# Worked Example: Optimizing a Nanobody Against a PqqD Family Protein

The target was a PqqD family protein from *Mucilaginibacter*; the sequence used may be one domain of it.

Target sequence: MTHLNLPKKVKISDNVLFQQINNECVLLDMDSEQYFGLNDVGARIWQILSEDGDTEKALLQLLAEYETDETTLRTDFVNLLTELGNEKLIVIEN

The binder was a nanobody, numbered sequentially along its chain rather than by an antibody scheme.

Starting binder sequence: QVQLQESGGGLVQAGGSLRLSCAASGGTGRIHAMGWFRQAPGKEREFVAASRLSVGSTYYADSVRGRFTISRDNAKNTVYLEMNSLKPEDTAVYYCAASTVLGSFGRILRDYDFWGQGTQVTVSS

Structure prediction before any mutation:
Amino acid sequence: MTHLNLPKKVKISDNVLFQQINNECVLLDMDSEQYFGLNDVGARIWQILSEDGDTEKALLQLLAEYETDETTLRTDFVNLLTELGNEKLIVIEN
Amino acid sequence: QVQLQESGGGLVQAGGSLRLSCAASGGTGRIHAMGWFRQAPGKEREFVAASRLSVGSTYYADSVRGRFTISRDNAKNTVYLEMNSLKPEDTAVYYCAASTVLGSFGRILRDYDFWGQGTQVTVSS
């Protein structure tokens, strides 16, 4: 699938904490007490979505910040949102 | 603690094929991506191919696109690299790697936390 459907909006789950320590970024799910690592791009996406869950606005902002083509970034973005949703770290709202 | 075991390397003539396997075992951590890197003598370790396990997306280095195929057996935590149309330039030690990082886009070496010991692939001309 080269053009995945971007969900309209996401919401950060209330019990998830974001920490950045020594250039390492982690999410802590306080309900499950599980830690999830993020790389630099994943951490930036989390920060953007924490301020505004509008995914199209987030994608446009990411395209302005990163030198990559739209198809690659969109695929990676949708993949991350799917993974975050599967771990219940976000709620996907269509 | 995740452990990775590669197999399937060997000597093959140019134009030939090999299939590498990598089985993950141990640990209760969440593996989000598995992939292959390679290192030729005198060169830096470079990305070859990766799979995002829960979403199924695959990534390939340009030098192997169309010739190599990564696939996965979800029931066994095993990934495979089918290497076709092999060239002498593909000669390297191939390392299996696993990432517990979300948003690991599969291509970045430092996103991979666990590594196998490597298997030698030699392509003779």

Nothing here was measured in a laboratory: the structures were computed, and each effect was called from how favorably a structure prediction model scored the interface.

## Step 1: S104I

This substitution fell in CDR3 of the binder. In the starting design, S104 made only slight contact with the target's loop residue N39. Isoleucine replaced a small polar side chain with a larger, oily one.

Against the target, the S104I variant was predicted to perform better than the starting design, and it became the running best. In the model, the backbone of I104 hydrogen-bonded to target N39, while its side chain packed against V41, I45 and D76 on the target's helices. The gain probably came from burying an oily side chain against V41 and I45.

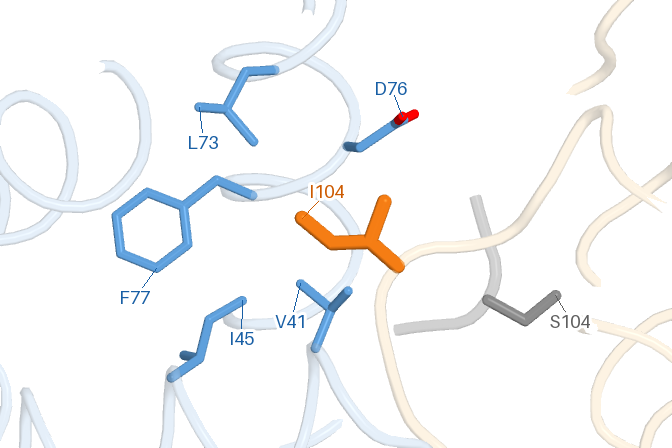
Close-up of S104I, with the old side chain in gray, the new one in orange and target residues V41, I45, L73, D76 and F77 in blue. In every panel, a dashed line is a polar contact in that particular model; a bond that most other predictions lack is treated as absent in the text.

## Step 2: I104Y

The same CDR3 position was changed again, this time to tyrosine, which is aromatic and carries a polar hydroxyl. I104 had been packing on target V41, I45 and D76, with its backbone bonded to N39.

Applied to the running best, I104Y was predicted to be detrimental to binding the target, so I104 stayed. Y104 kept the backbone bond to N39 and the packing on V41 and D76, but exchanged I45 for L73. The larger, partly polar side chain perhaps suited this oily patch less well than isoleucine.

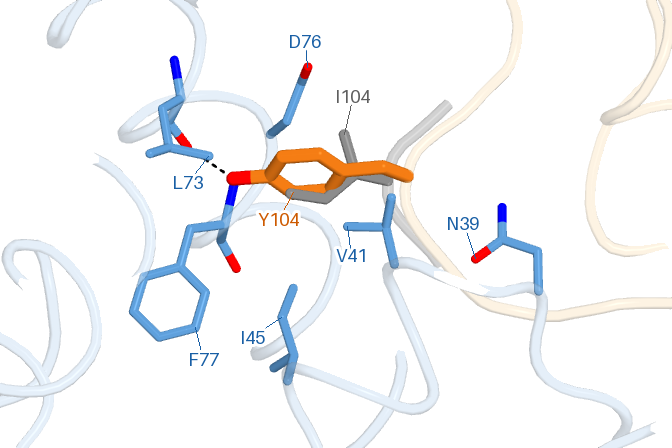
Close-up of I104Y, with target residues N39, V41, I45, L73, D76 and F77.

## Step 3: S54I

S54, in CDR2 of the binder, made only a glancing contact with target E83, a helix residue. The substitution put a branched, oily side chain in its place.

Should the binder carry S54I, its affinity for the target was predicted to fall sharply. The running best was unchanged. The model could not place this variant reliably on the target, so there were no trustworthy new contacts to read, and the old ones did not explain so large a loss.

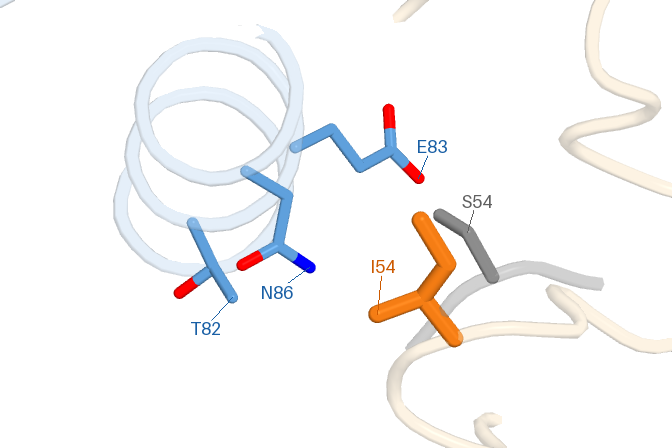
Close-up of S54I, with target residues T82, E83 and N86.

## Step 4: R107I

R107, in CDR3, formed a salt bridge with D76 on a target helix. Isoleucine offered bulk but no charge.

Our calculations indicated that R107I strongly disfavored complex formation with the target, and R107 was retained. No dependable placement of the variant emerged. The likely reason was the loss of the positive charge that had paired with D76.

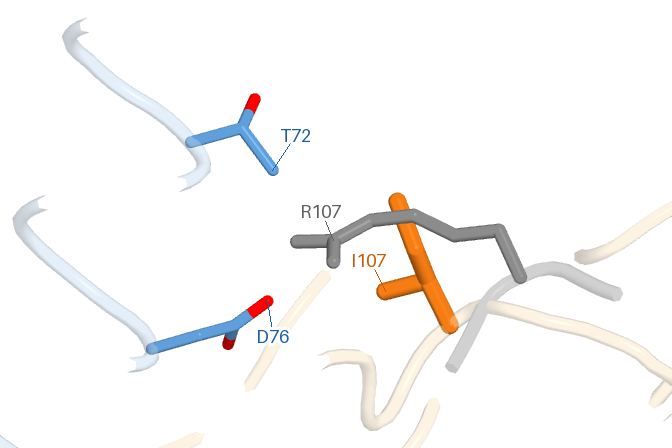
Close-up of R107I, with target residues T72 and D76.

## Step 5: S57D

S57, in CDR2, hydrogen-bonded to target N79. Aspartate was similar in size and still polar, but brought a negative charge.

S57D in the binder: likely a much poorer binder than the running best, by prediction, so S57 was kept. The modelled complex was too uncertain to show what D57 touched. The new charge may have been unwelcome on a target surface that already presented the acids D76 and E83.

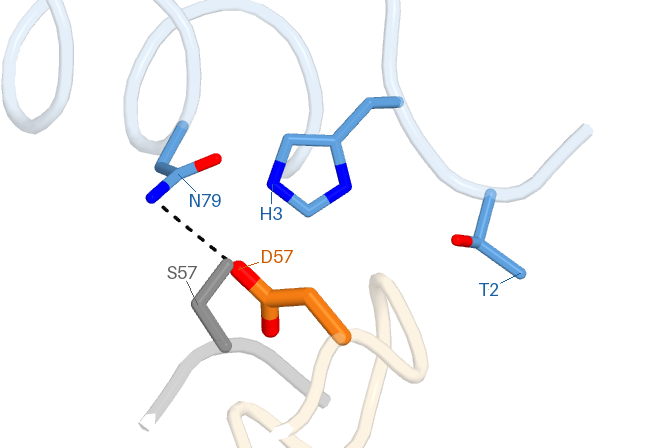
Close-up of S57D, with target residues T2, H3 and N79.

## Step 6: R52S + I104Y

Two loops changed together. R52, in CDR2, packed on target N79 and E83 and formed a salt bridge with E83. I104, in CDR3, held its contacts with N39, V41, I45 and D76.

Against the target, the R52S + I104Y variant was predicted to perform far worse than the running best, which stood. S52 had no lasting contact with the target, and Y104 kept N39, V41 and D76 but lost I45. Because I104Y alone had brought a smaller predicted loss, removing the arginine's charge opposite E83 probably added to the damage.

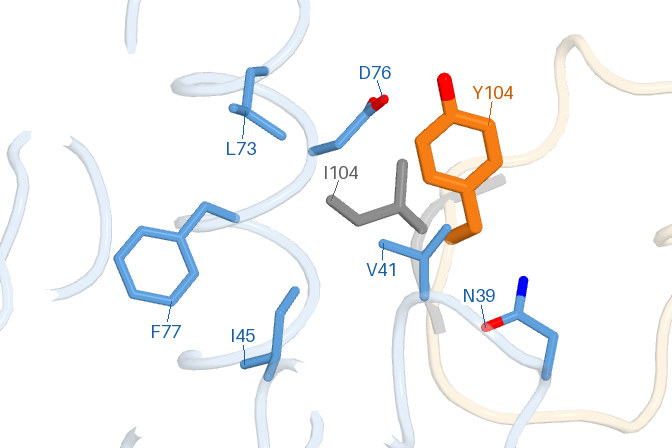
Close-up of I104Y, with target residues N39, V41, I45, L73, D76 and F77.

## Step 7: R30S + V55I

In the running best, R30 of CDR1 only brushed target Q34, although in the starting design it had paired with E87. V55 of CDR2 packed on target N79, T82 and E83. The pair of substitutions removed a charge at one site and enlarged an oily side chain at the other.

Applied to this binder, R30S + V55I was predicted to be severely detrimental to binding the target, and neither change was carried forward. The model gave no reliable arrangement for either new residue. The two effects could not be separated, and the earlier contacts did not settle the cause.

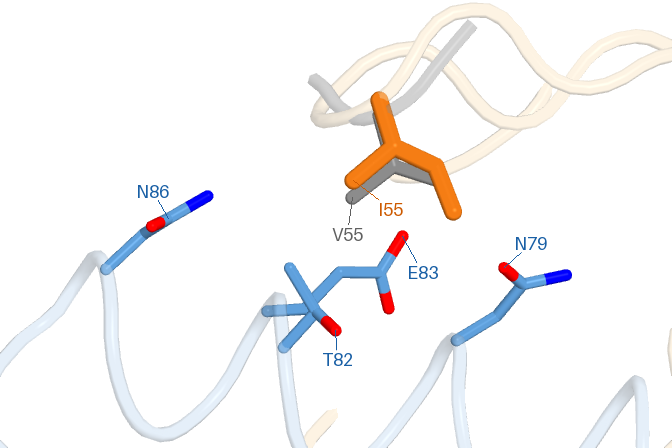
Close-up of V55I, laid onto the earlier design's pose, with target residues N79, T82, E83 and N86.

## Step 8: G103I + I104L

Both substitutions were in CDR3. G103 lay lightly against target N39, G42 and L80; its neighbor I104 made the packing contacts already described.

Should the binder carry G103I + I104L, its affinity for the target was predicted to fall steeply, so G103 and I104 remained. I103 barely reached L80. L104 still packed on V41, I45 and D76, and added L80, but its backbone bond to N39 was gone. Elsewhere, binder Y59 lost its hydrogen bond to D76, and L102 lost a backbone bond to N39. Bulk at position 103 may have disturbed the loop, though the pairing left this unproven.

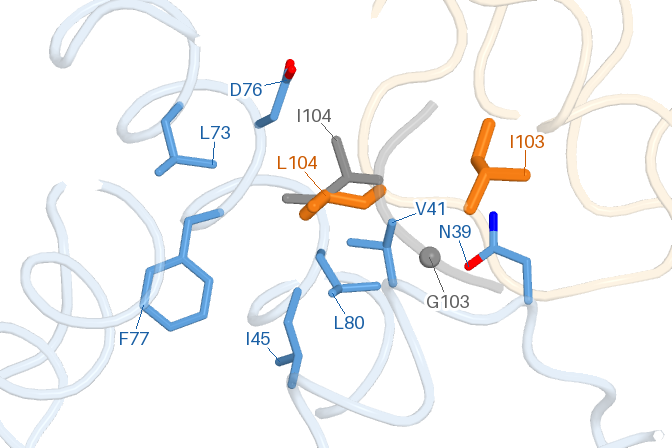
Close-up of G103I and I104L, with target residues N39, V41, I45, L73, D76, F77 and L80.

## Step 9: S54P + L102E

S54 still only grazed target E83. L102, in CDR3, packed on F36, a target strand residue, and made backbone-to-backbone hydrogen bonds with G37 and N39. Proline entered CDR2 as glutamate replaced the leucine.

Our calculations indicated that S54P + L102E strongly disfavored complex formation with the target; the running best was retained. No confident contacts could be assigned. Placing a negative charge where leucine had met oily F36 was a plausible contributor, but S54P was not tested separately.

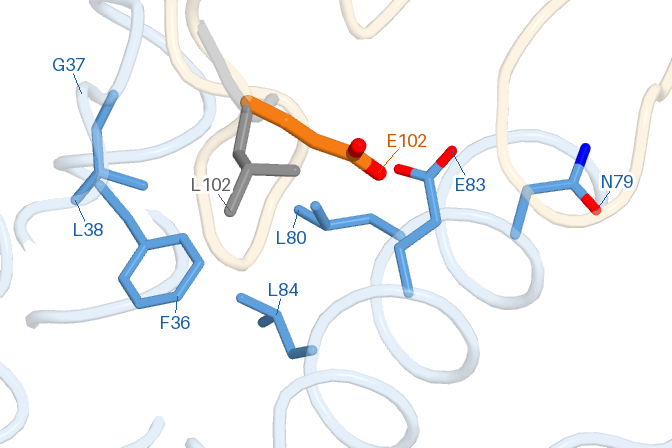
Close-up of L102E, laid onto the earlier design's pose, with target residues F36, G37, L38, N79, L80, E83 and L84.

## Step 10: V55G + R107G

V55 packed on target N79, T82 and E83, while R107 held its salt bridge with D76. Glycine removed both side chains.

V55G + R107G in the binder: likely a far poorer binder than the running best, according to the prediction. Both original residues stayed. The variant had no dependable modelled position on the target. Loss of the charge facing D76 probably mattered, since R107I alone had also been predicted to do great harm; the share due to V55G remained unknown.

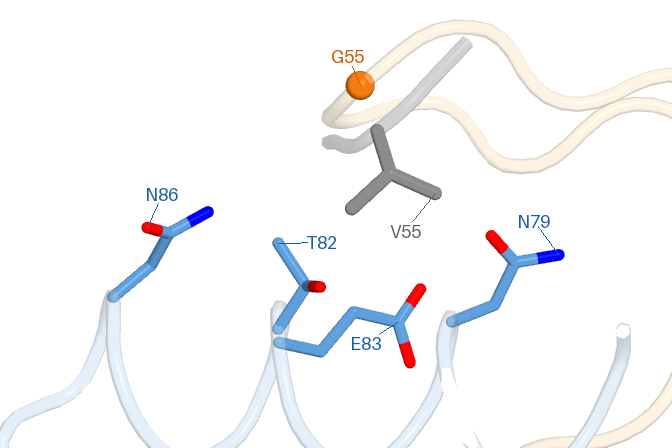
Close-up of V55G, laid onto the earlier design's pose, with target residues N79, T82, E83 and N86.

## Step 11: H32Y + S54I

H32, in CDR1, had no lasting contact with the target, and S54 merely skimmed E83. This step returned to S54I, now accompanied by tyrosine at position 32.

Against the target, the H32Y + S54I variant was predicted to perform better than the running best, and both substitutions were carried forward. Y32 packed on target E87 and hydrogen-bonded to it, I54 packed on E83 and N86, and the unchanged L102 gained packing on L84. Since S54I alone had fared badly, its acceptance here probably depended on Y32; H32Y by itself was not tested.

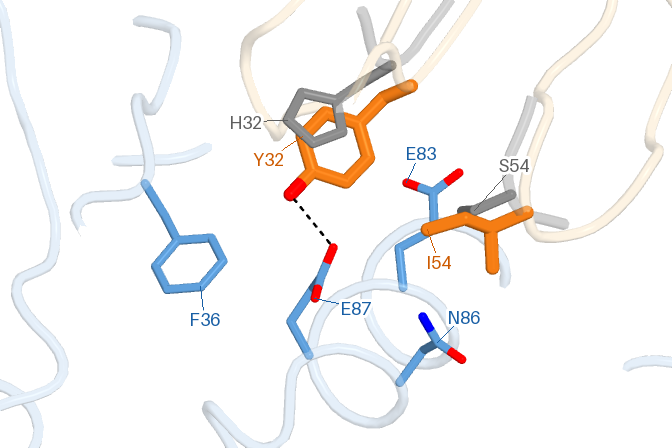
Close-up of H32Y and S54I, with target residues F36, E83, N86 and E87.

## Step 12: R110Y

R110, in CDR3, formed a salt bridge with target D40. Tyrosine kept a large side chain but gave up the positive charge.

Applied to this binder, R110Y was predicted to be highly detrimental to binding the target, and R110 stayed. Y110 found no steady partner. Binder R52 gained a salt bridge with D76 and the backbone of G106 a hydrogen bond to it, but L102 lost its packing on L84. The missing charge opposite D40 was the likeliest cause.

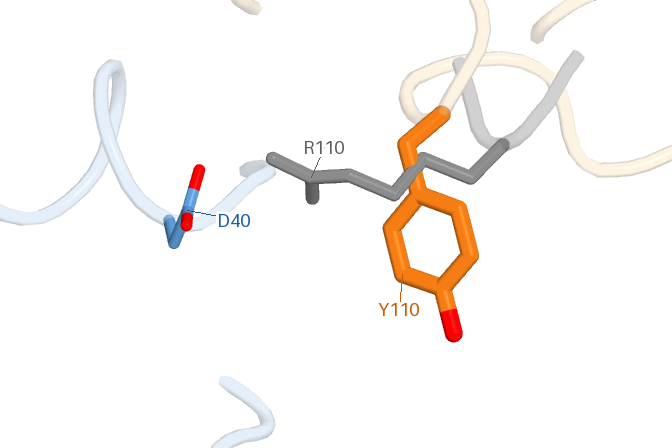
Close-up of R110Y, with target residue D40.

## Step 13: I54K + L102Y

I54 packed on target E83 and N86. L102 now packed on F36, L80, E83 and L84, with backbone bonds to G37 and N39.

Should the binder carry I54K + L102Y, its affinity for the target was predicted to fall greatly, and neither substitution was kept. K54 did form a salt bridge with E87, and Y102 hydrogen-bonded to the same residue. Yet the binder shifted on the target: R30 lost its packing and salt bridge with E87, Y32 lost its hydrogen bond there, and position 102 lost L84. The new bonds to E87 probably replaced existing ones rather than adding to them.

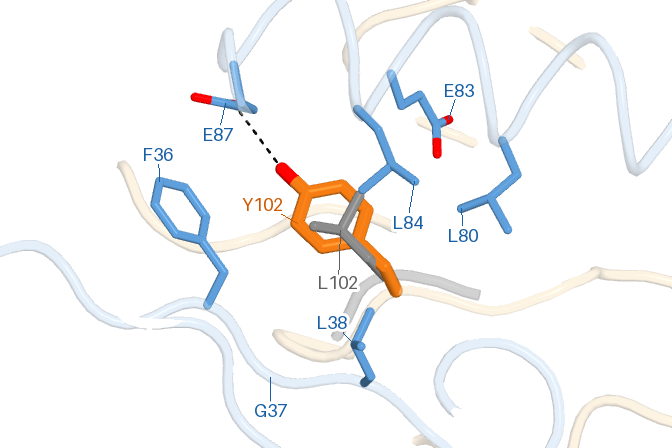
Close-up of L102Y, with target residues F36, G37, L38, L80, E83, L84 and E87.

## Step 14: V55T + F105Y

V55 packed on target N79 and T82. F105, in CDR3, lay only lightly against D76. Threonine and tyrosine each introduced a hydroxyl at their site.

Our calculations indicated that V55T + F105Y was neutral toward complex formation with the target, so the running best did not change. T55 preserved the packing and added a hydrogen bond to N79, whereas Y105 touched N39 and E83 only faintly. The extra bond brought no net predicted gain in this combination, for reasons the contacts did not reveal.

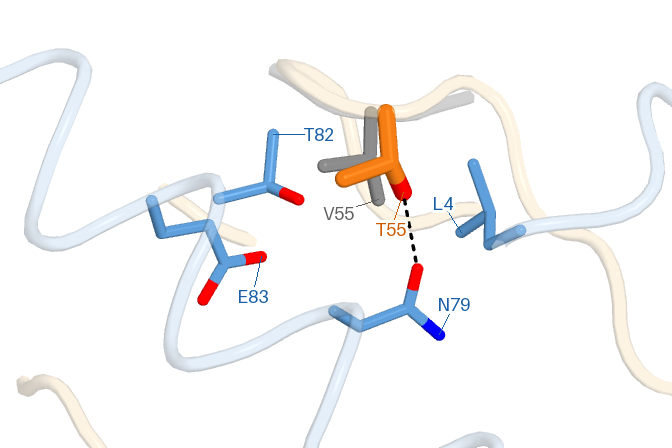
Close-up of V55T, with target residues L4, N79, T82 and E83.

## Step 15: I54V + V55L

These neighboring CDR2 residues packed on different parts of the target helix: I54 on E83 and N86, V55 on N79 and T82. One side chain was shortened and the other lengthened, both remaining oily.

I54V + V55L in the binder: likely a far poorer binder than the running best, as modelled. I54 and V55 stayed. With no trustworthy placement for the variant, the cause could not be assigned to either residue; retaining oily character was evidently not enough.

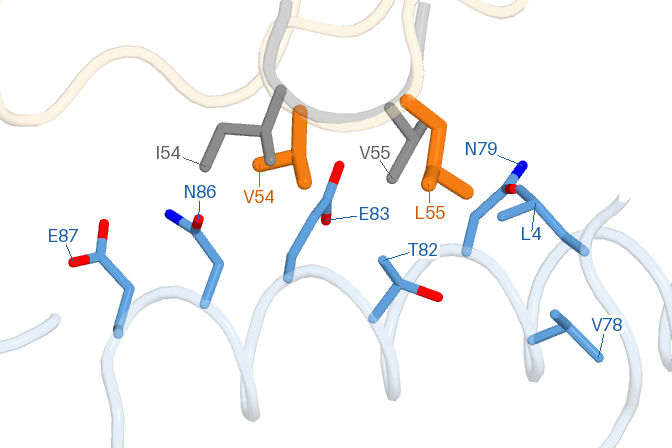
Close-up of I54V and V55L, laid onto the earlier design's pose, with target residues L4, V78, N79, T82, E83, N86 and E87.

## Step 16: Y32N + L102V

Y32 packed on and hydrogen-bonded to target E87. L102 packed on F36, L80, E83 and L84 and bonded through its backbone to G37 and N39. Both replacements were smaller.

Against the target, the Y32N + L102V variant was predicted to perform far worse than the running best, which was retained. The model settled on no reliable complex. Reduced packing at one or both positions was a reasonable inference, but their contributions could not be divided.

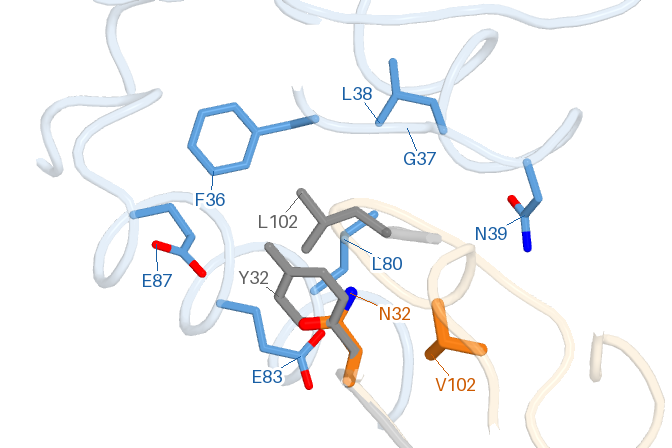
Close-up of Y32N and L102V, laid onto the earlier design's pose, with target residues F36, G37, L38, N39, L80, E83 and E87.

## Step 17: I54F

I54 was tested alone, its packing on target E83 and N86 still in place. Phenylalanine was also oily, but larger and aromatic.

Applied to this binder, I54F was predicted to be strongly detrimental to binding the target, and I54 was kept. F54 made only light contact with E83, N86 and E87, although binder D111 gained a hydrogen bond to N39. The larger ring probably fitted this spot less well than isoleucine.

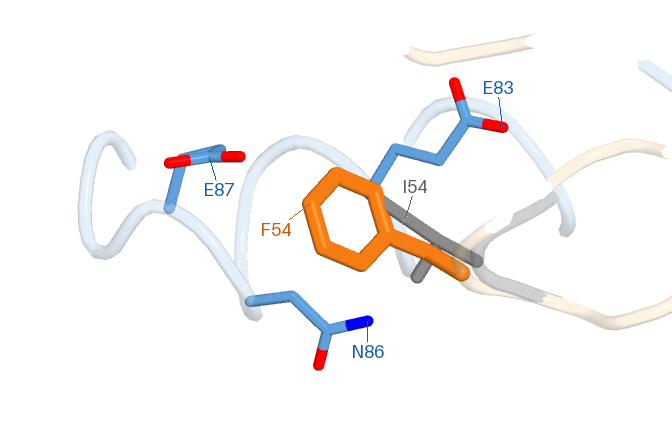
Close-up of I54F, with target residues E83, N86 and E87.

## Step 18: V55T + F105G

V55 again packed on target N79 and T82, and F105 again rested lightly near D76. This step repeated V55T but paired it with glycine at position 105.

Should the binder carry V55T + F105G, its affinity for the target was predicted to rise, and both substitutions entered the running best. T55 packed on N79 and T82 and hydrogen-bonded to N79; G105 still made slight contact with D76, while R52 lost its packing on N79. As V55T was common to this step and Step 14, glycine appeared preferable to tyrosine at 105, perhaps because a large side chain there earned little contact.

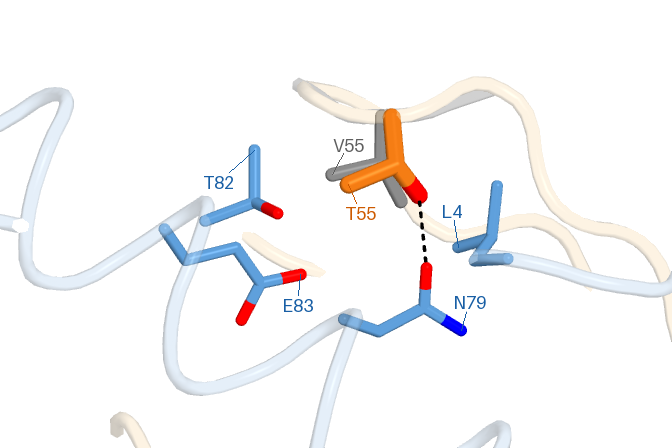
Close-up of V55T, with target residues L4, N79, T82 and E83.

The best design overall was therefore the one from Step 18, carrying H32Y, S54I, V55T, S104I and F105G. It was predicted to be a far better binder than the starting design.

Final binder sequence: QVQLQESGGGLVQAGGSLRLSCAASGGTGRIYAMGWFRQAPGKEREFVAASRLITGSTYYADSVRGRFTISRDNAKNTVYLEMNSLKPEDTAVYYCAASTVLGIGGRILRDYDFWGQGTQVTVSS

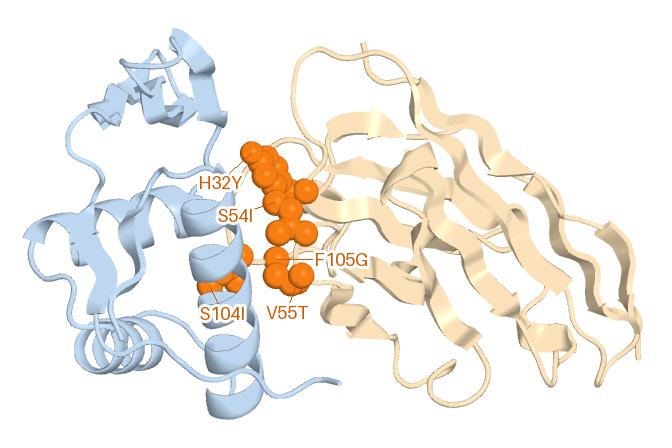
The whole final complex, with the target in pale blue, the binder in pale orange and the side chains that differ from the start as orange spheres.

## What this target wants from a binder

The predictions favor positive charge opposite the target's acids. R107 facing D76 had the clearest support, and R110 facing D40 mattered in the one test made, although that bridge was not among the final model's main contacts. R52 facing E83 probably helped too. R30 paired with E87 in the final model, but was tested only alongside another change.

They also favor a well-fitted oily side chain in two CDR3 positions. Isoleucine at 104 suited V41 and I45 better than serine or tyrosine. Leucine at 102 met F36, L80 and L84; glutamate, tyrosine and valine there all accompanied large predicted losses, though always with a second substitution.

In CDR2, isoleucine at 54 was favored only once tyrosine occupied position 32, and phenylalanine was a poor replacement. Small polar residues suited the area around N79: serine at 57 and, in the final combination, threonine at 55, whose separate effect was never isolated. At 105, glycine was favored over tyrosine when threonine was present at 55.

The main things to avoid are losing the arginines that face acids, adding negative charge at 57, and assuming that one oily residue can stand in for another. Bulk at 103 also deserves caution, though it was tested only in a pair. Finally, a substitution that fails alone may merit another trial in a changed setting, as S54I showed.